Side-chain swaps in a minibinder against a Labilithrix Roadblock/LAMTOR2 domain-containing protein

Target, the Roadblock/LAMTOR2 domain-containing protein from Labilithrix (possibly a single domain of it): MQERRKQRSGSRDEALRLLLESVLRRSEASSIAVVDEYGLVVGGAGDEHELDILGAVAEPAASGPMSEACEQLTNGTDVLSRAVSTAHGTMFLAALGERVPRMHEAARGIERIFAMTG

Starting binder: NFILIFEKEDPEEEPTLKESSDGFKTAWHFLKDRGLTFDDFVGMLIVIYKDRVHITFTRADGSTLELTAPQ

The two are predicted to dock like this:
């Protein structure tokens, strides 16, 4: 972890954590994450192992129909994923589950968080 | 009808979920860079080594596409 970048990103990390916890709490999902274009989970809520899965499937799941390879990795659990264009590049808001209410509002919150200066 | 297999160099060991997920990410980005998707294949074997991953994609006709990537 980069110490200076960790210090500057602290309020962004906290804001992201609070947003994702709030979204997950109202969702029919067991986990939710924001994943960057390299598959790094930059924030998440829910089980740690599920966040690893979301890091792997977020981009493929947002890019088209859910493939059988993704279904094998998720043990058939539904994945909801959408791309979010941010100041730091394309991110993916992804969840393991059936429903994330007001997902467009969550995506806009993520855009604002990544527009923050630390 | 898709066969996904994860193995470690030592067959007595099981990969962790993190190791498997990282191998899967590598496989996806490799295919994406070549204009392919998982739907072009009927299976994928990911063998995890200490400092690299070896991935074999198998097509319906039995032909393969392989890569080795650092971890």
């Amino acid at each position: 972890m980069q110490e200076r970048r960790k210090q500057r990103s602290g309020s962004r990390d906290e804001a992201l954590r609070l947003l994702l916890e709030s979204v997950l709490r109202r969702s029919e999902a067991s986990s939710i994450a924001v994943v960057d274009e390299y598959g790094l989970v930059v924030g998440g809520a829910g089980d740690e192992h599920e966040l690893d899965i979301l890091g792997a499937v977020a981009e493929p799941a947002a890019s088209g129909p859910m493939s059988e390879a993704c279904e094998q990795l998720t043990n058939g659990t539904d994945v909801l994923s959408r791309a979010v264009s941010t100041a730091h590049g394309t991110m993916f808001l992804a969840a393991l589950g059936e429903r994330v209410p007001r997902m467009h509002e969550a995506a806009r919150g993520i855009e604002r968080i990544f527009a923050m200066t630390g | 009808n898709f066969i996904l297999i994860f193995e470690k160099e030592d067959p007595e060991e099981e990969p962790t979920l993190k190791e498997s997920s990282d191998g899967f990410k590598t496989a996806w980005h490799f295919l994406k860079d070549r204009g392919l998707t998982f739907d072009d294949f009927v299976g994928m074997l990911i063998v995890i080594y200490k400092d690299r991953v070896h991935i074999t994609f198998t097509r319906a006709d039995g032909s393969t596409l392989e890569l080795t990537a650092p971890q």

All structures and binding outcomes described here are computational predictions, and none comes from an assay.

(1) Phe38Met alters a binder loop residue whose ring rests against target Ser67 and Ala69. Predicted binding is far weaker than for the starting design, which remains the baseline. Met38 makes no lasting contact, and binder Lys18 and Ser21 lose their hold on target Asp52. A flexible methionine probably cannot replace the broad, rigid face of the ring.

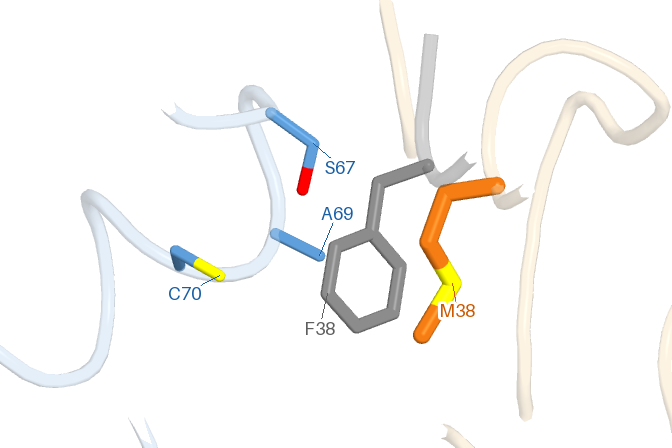
Phe38Met near target Ser67, Ala69 and Cys70, with the old side chain in gray, the new one in orange and target residues in blue. These views use one predicted model apiece and draw its polar contacts as dashes; the description keeps to bonds found in a majority of the models.

(2) Lys32Arg + Phe38Ile changes the same loop ring and a lysine in the binder's first helix that forms a salt bridge with target Glu59. The variant underperforms by a wide margin in silico and has no reliable placement on the target. Since arginine keeps the positive charge, the missing ring is the likelier cause, although neither swap is tested alone.

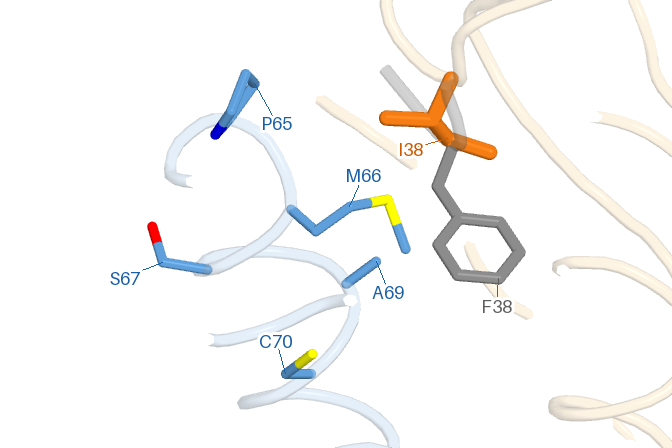
Phe38Ile beside target Pro65, Met66, Ser67, Ala69 and Cys70.

(3) In Lys25Pro + Asp39Thr, the binder's original helical lysine lies against target Gly39, Gly55 and Ala56 and hydrogen-bonds to the Gly39 backbone, while its loop aspartate only grazes target Ser67 and Glu68. Predicted binding is much weaker, and no dependable bound arrangement emerges. Proline lacks a backbone amide hydrogen and may distort the helix, though the second swap could also contribute.

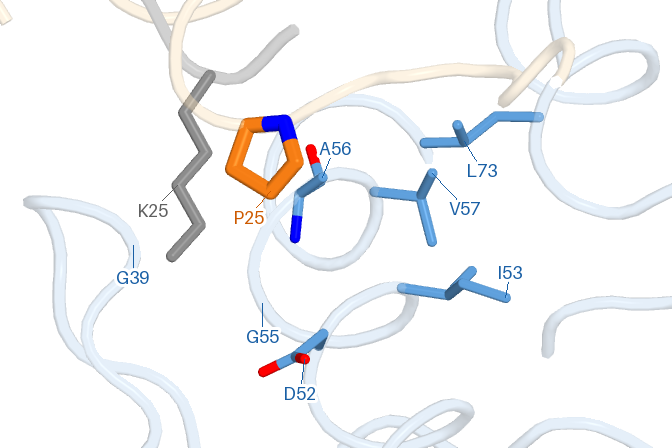
Lys25Pro overlaid on the baseline pose, with target residues including Gly39, Gly55 and Ala56.

(4) Leu4Phe + Lys18His replaces a leucine in the binder's first strand, which touches target Gln72 and Leu73, and a first-helix lysine that leans on target Asp52. This pair falls far below the baseline in silico. Its position on the target is uncertain, so crowding by the larger Phe4 and loss of positive charge near the aspartate are only possibilities.

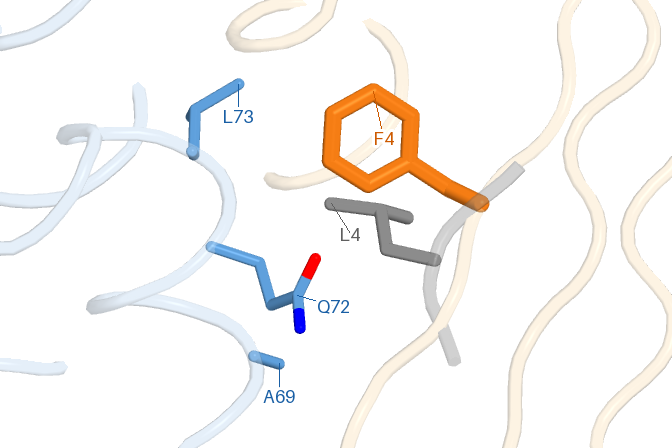
Leu4Phe superimposed on the baseline pose, near target Ala69, Gln72 and Leu73.

(5) Leu4Thr puts a small polar residue in place of the binder leucine that meets target Gln72 and Leu73. Predicted binding is essentially unchanged, and the baseline keeps Leu4. Thr4 still touches Gln72 and trades the Leu73 contact for a hydrogen bond to the backbone of target Ala69. Elsewhere, binder Phe6 and Phe24 gain contacts while Ser21 and Trp28 lose some, and these changes plausibly cancel.

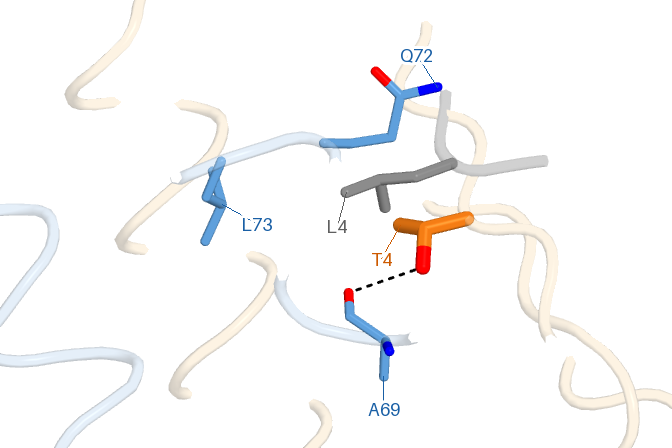
Leu4Thr with target Ala69, Gln72 and Leu73.

(6) Phe24Leu affects a ring on the binder's first helix that sits among target Ala56, Ala69, Cys70 and Leu73. The variant underperforms severely in silico, yielding no trustworthy model of the complex. Leucine is also hydrophobic, so this largely nonpolar patch appears to need the size or flat shape of phenylalanine as well.

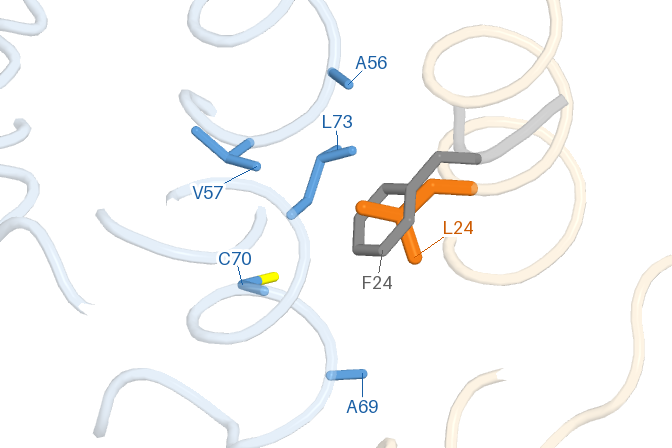
Phe24Leu among target Ala56, Val57, Ala69, Cys70 and Leu73.

(7) Arg34Asn changes a residue in the binder's first helix that has no persistent contact with the target. Predicted binding is stronger, and the variant becomes the baseline. Asn34 does not engage the target either, so the contacts leave the gain unexplained.

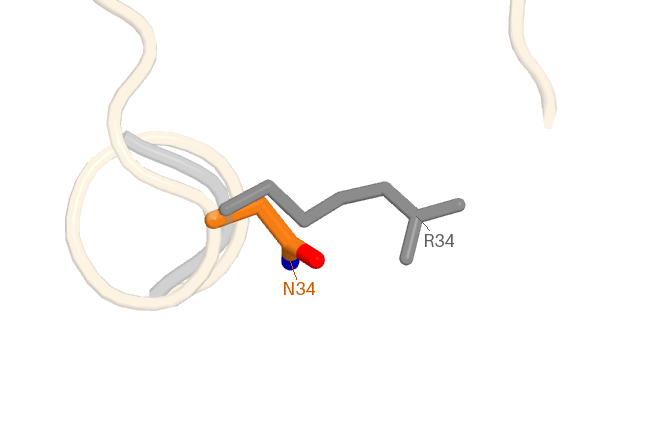
Arg34Asn, with no target residue near enough to be drawn.

(8) Trp28Leu exchanges the binder's helical tryptophan, which in the starting model covers target Glu59, Pro60 and Ser63. Against the new baseline, predicted binding is far weaker. The binder cannot be placed with confidence, perhaps because leucine is too small to span this surface and lacks the aromatic face that stacks well on proline.

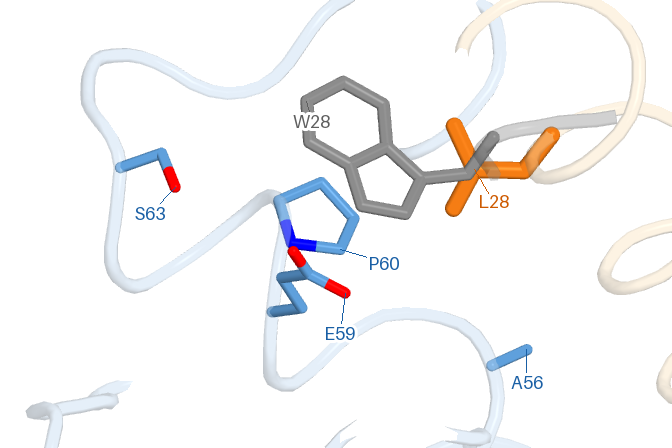
Trp28Leu facing target Ala56, Glu59, Pro60 and Ser63.

(9) Phe2Ile acts on the binder's N-terminal loop, where phenylalanine lies against target Glu68 and Ala69 and makes a backbone hydrogen bond to Glu68. In silico, the variant greatly underperforms. Ile2 only brushes those residues, and binder Leu4, Leu17 and Ser21 lose interactions, although binder His29 gains a hydrogen bond to the backbone of target Tyr38. The ring may help seat this end of the binder.

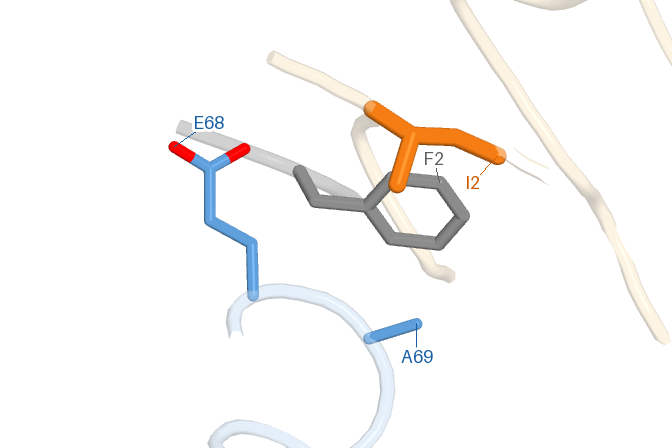
Phe2Ile next to target Glu68 and Ala69.

(10) Phe2Ser + Phe38His swaps both binder loop rings that meet target Ala69, the first also touching Glu68 and the second Ser67. The result is much weaker predicted binding, without a well-defined complex. Both replacements are smaller and more polar, so lost hydrophobic packing is a reasonable inference, but their separate effects are unknown.

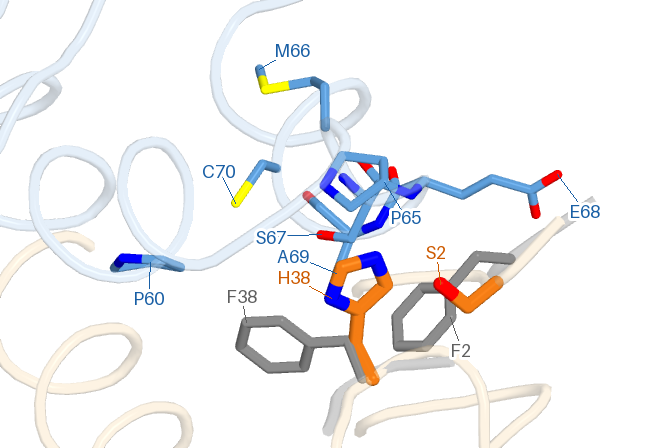
Phe2Ser + Phe38His laid onto the baseline pose, with target residues including Ser67, Glu68 and Ala69.

(11) Lys18Ser shortens the binder's helical lysine that rests on target Asp52. The variant underperforms heavily in silico, and its bound orientation is unresolved. A long, positively charged side chain seems to suit this acidic site, even though no salt bridge is modelled there. That reading also fits variant 4, which carries the mostly uncharged histidine.

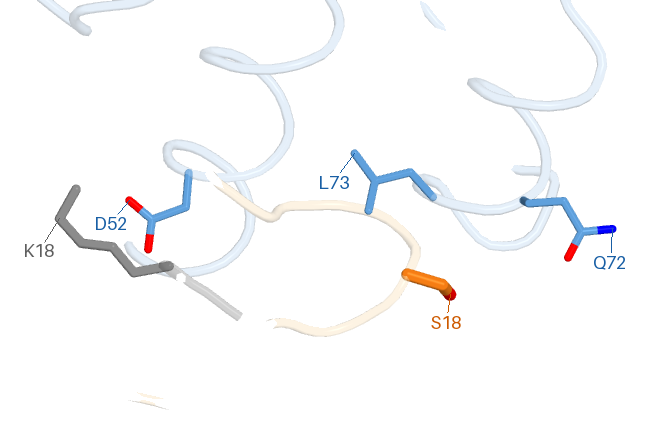
Lys18Ser overlaid on the baseline pose, with target Asp52, Gln72 and Leu73.

(12) Asn1Ser + Leu45Lys changes the binder's first residue, which in the starting model has a backbone hydrogen bond to target Glu68, and a second-strand leucine with no stable target contact. The variant outperforms the baseline in silico, and both swaps are carried forward. Ser1 only skims Glu68 and Lys45 makes no regular contact, so the interface offers no clear explanation.

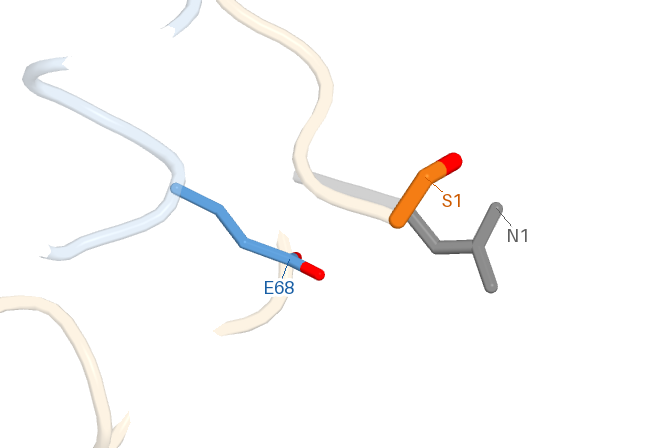
Asn1Ser beside target Glu68.

(13) Phe24Ile returns to the binder ring surrounded by target Ala56, Ala69, Cys70 and Leu73. Predicted binding weakens sharply. The binder shifts, leaving Ile24 against target Val57, Pro60, Met66 and Leu73, while binder Phe2 moves from target Glu68 to Pro65 and Met66. As with leucine, a smaller aliphatic side chain apparently cannot fill the space the ring occupies.

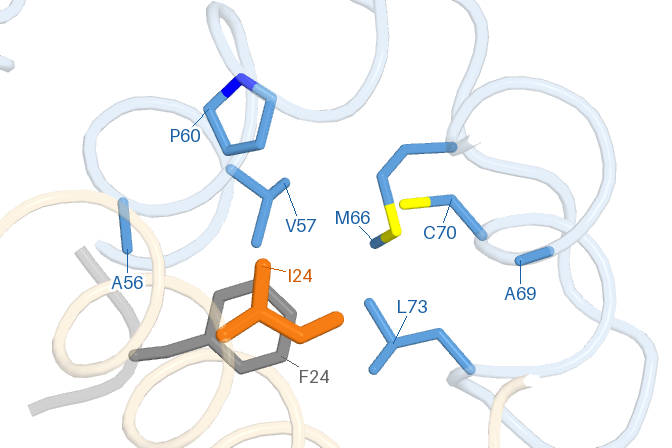
Phe24Ile with target residues including Val57, Pro60, Met66 and Leu73.

(14) Leu17Ile moves the branch point of a side chain in the binder's first helix that contacts target His49 and Ile53. Stronger predicted binding makes this the baseline. Ile17 touches the same two residues, and a hydrogen bond from binder His29 to target Glu59, present in the preceding baseline, disappears. Isoleucine may fit the local surface more closely, but the contacts alone do not show why.

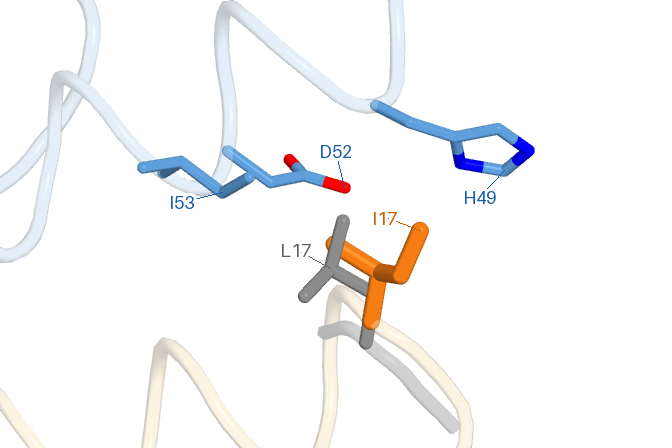
Leu17Ile against target His49, Asp52 and Ile53.

(15) Phe2Tyr + Phe38Thr adds a hydroxyl to the binder ring on target Glu68 and Ala69 and replaces the ring on target Ser67 and Ala69. The combination underperforms by a large margin in silico. Tyr2 preserves the packing and makes backbone hydrogen bonds to target Glu68 and Gln72, whereas Thr38 has no sustained contact. Binder Leu4 gains a backbone hydrogen bond to target Gln72 but leaves Leu73. Position 38 is the more likely cause, in line with variant 1, though tyrosine is not tested separately.

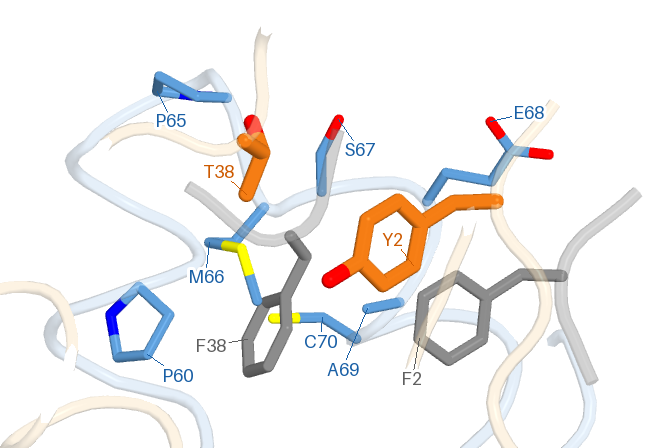
Phe2Tyr + Phe38Thr near target Ser67, Glu68, Ala69 and their neighbors.

(16) Lys50Arg exchanges a binder loop residue that does not consistently touch the target. The variant performs on a par with the baseline in silico and is not retained. Arg50 likewise stays out of the interface, and keeping the charge at such a site probably changes little.

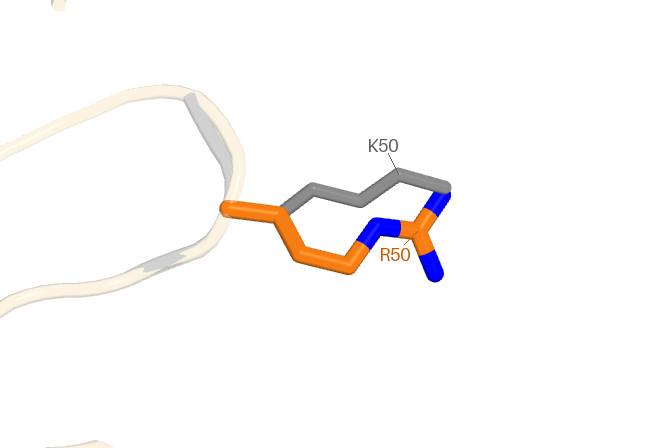
Lys50Arg, with no target residue within drawing range.

(17) Ser1Asn restores the binder's original first residue in place of a serine that lightly touches target Glu68. Predicted binding stays about level, so Ser1 remains. Asn1 makes the same marginal contact. This suggests that Leu45Lys supplies the gain in variant 12, although the reversal is made with Ile17 present.

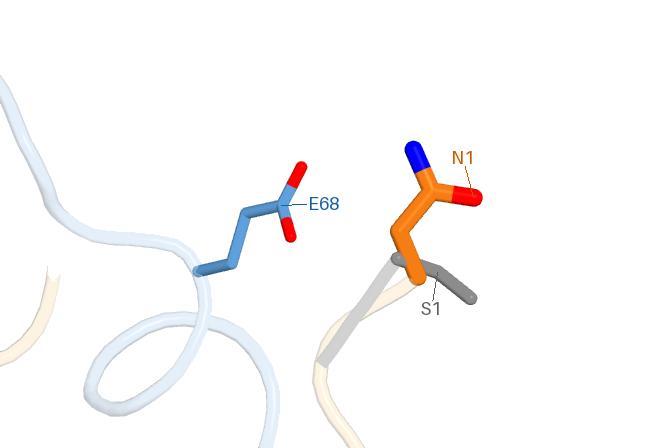
Ser1Asn next to target Glu68.

(18) Phe38Trp + Asp39Ala enlarges the binder ring on target Ser67 and Ala69 and trims the adjacent aspartate, which grazes Ser67. Predicted binding is weaker, and the baseline stands. Trp38 keeps both contacts, Ala39 has no lasting one, and binder Ser21 loses its hydrogen bond to the backbone of target Asp52. Retained aromatic packing may explain why the drop is smaller than in the other position 38 variants, but either swap could cause the loss.

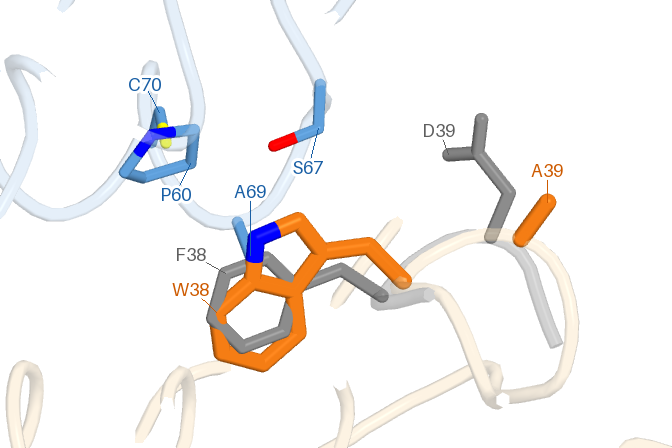
Phe38Trp + Asp39Ala with target Pro60, Ser67, Ala69 and Cys70.

The best design overall is variant 14, which carries Asn1Ser + Leu17Ile + Arg34Asn + Leu45Lys. Its predicted binding is far stronger than that of the starting design, and its interface is modelled with confidence.

Final binder: SFILIFEKEDPEEEPTIKESSDGFKTAWHFLKDNGLTFDDFVGMKIVIYKDRVHITFTRADGSTLELTAPQ

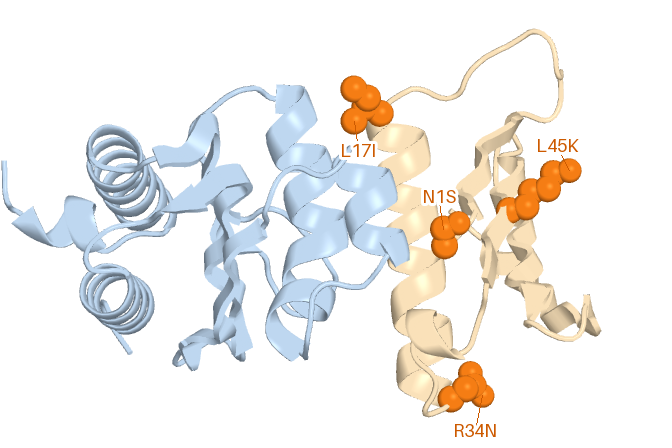
The final complex, with the target in pale blue, the binder in pale orange and side chains that differ from the start as orange spheres.

Against this target, the predictions favor a binder with large aromatic side chains at four positions. Binder Phe24 fills the patch formed by target Ala56, Ala69, Cys70 and Leu73, and binder Trp28 covers target Glu59 and Pro60. Binder Phe2 and Phe38 both meet target Ala69, along with Glu68 and Ser67 respectively.

Around these rings, the favored design keeps long, positive side chains: Lys18 on target Asp52, Lys25 at the backbone of target Gly39, and Lys32 paired with target Glu59. Of these, only Lys18 is tested alone. Binder Ser21 adds a hydrogen bond to the backbone of target Asp52, while binder Phe6 and His29 touch target Leu73 and Tyr38 respectively. Isoleucine is preferred to leucine at binder position 17, against target His49 and Ile53. Away from the interface, the predictions favor binder Asn34 and probably Lys45, for reasons the contacts do not reveal.

The binder tolerates serine or asparagine at position 1, leucine or threonine at 4, and lysine or arginine at 50. The predictions argue against shortening Lys18 and, less directly, against proline at position 25. Most consistently, they disfavor replacing any of the four aromatic anchors with a smaller side chain, even a hydrophobic one.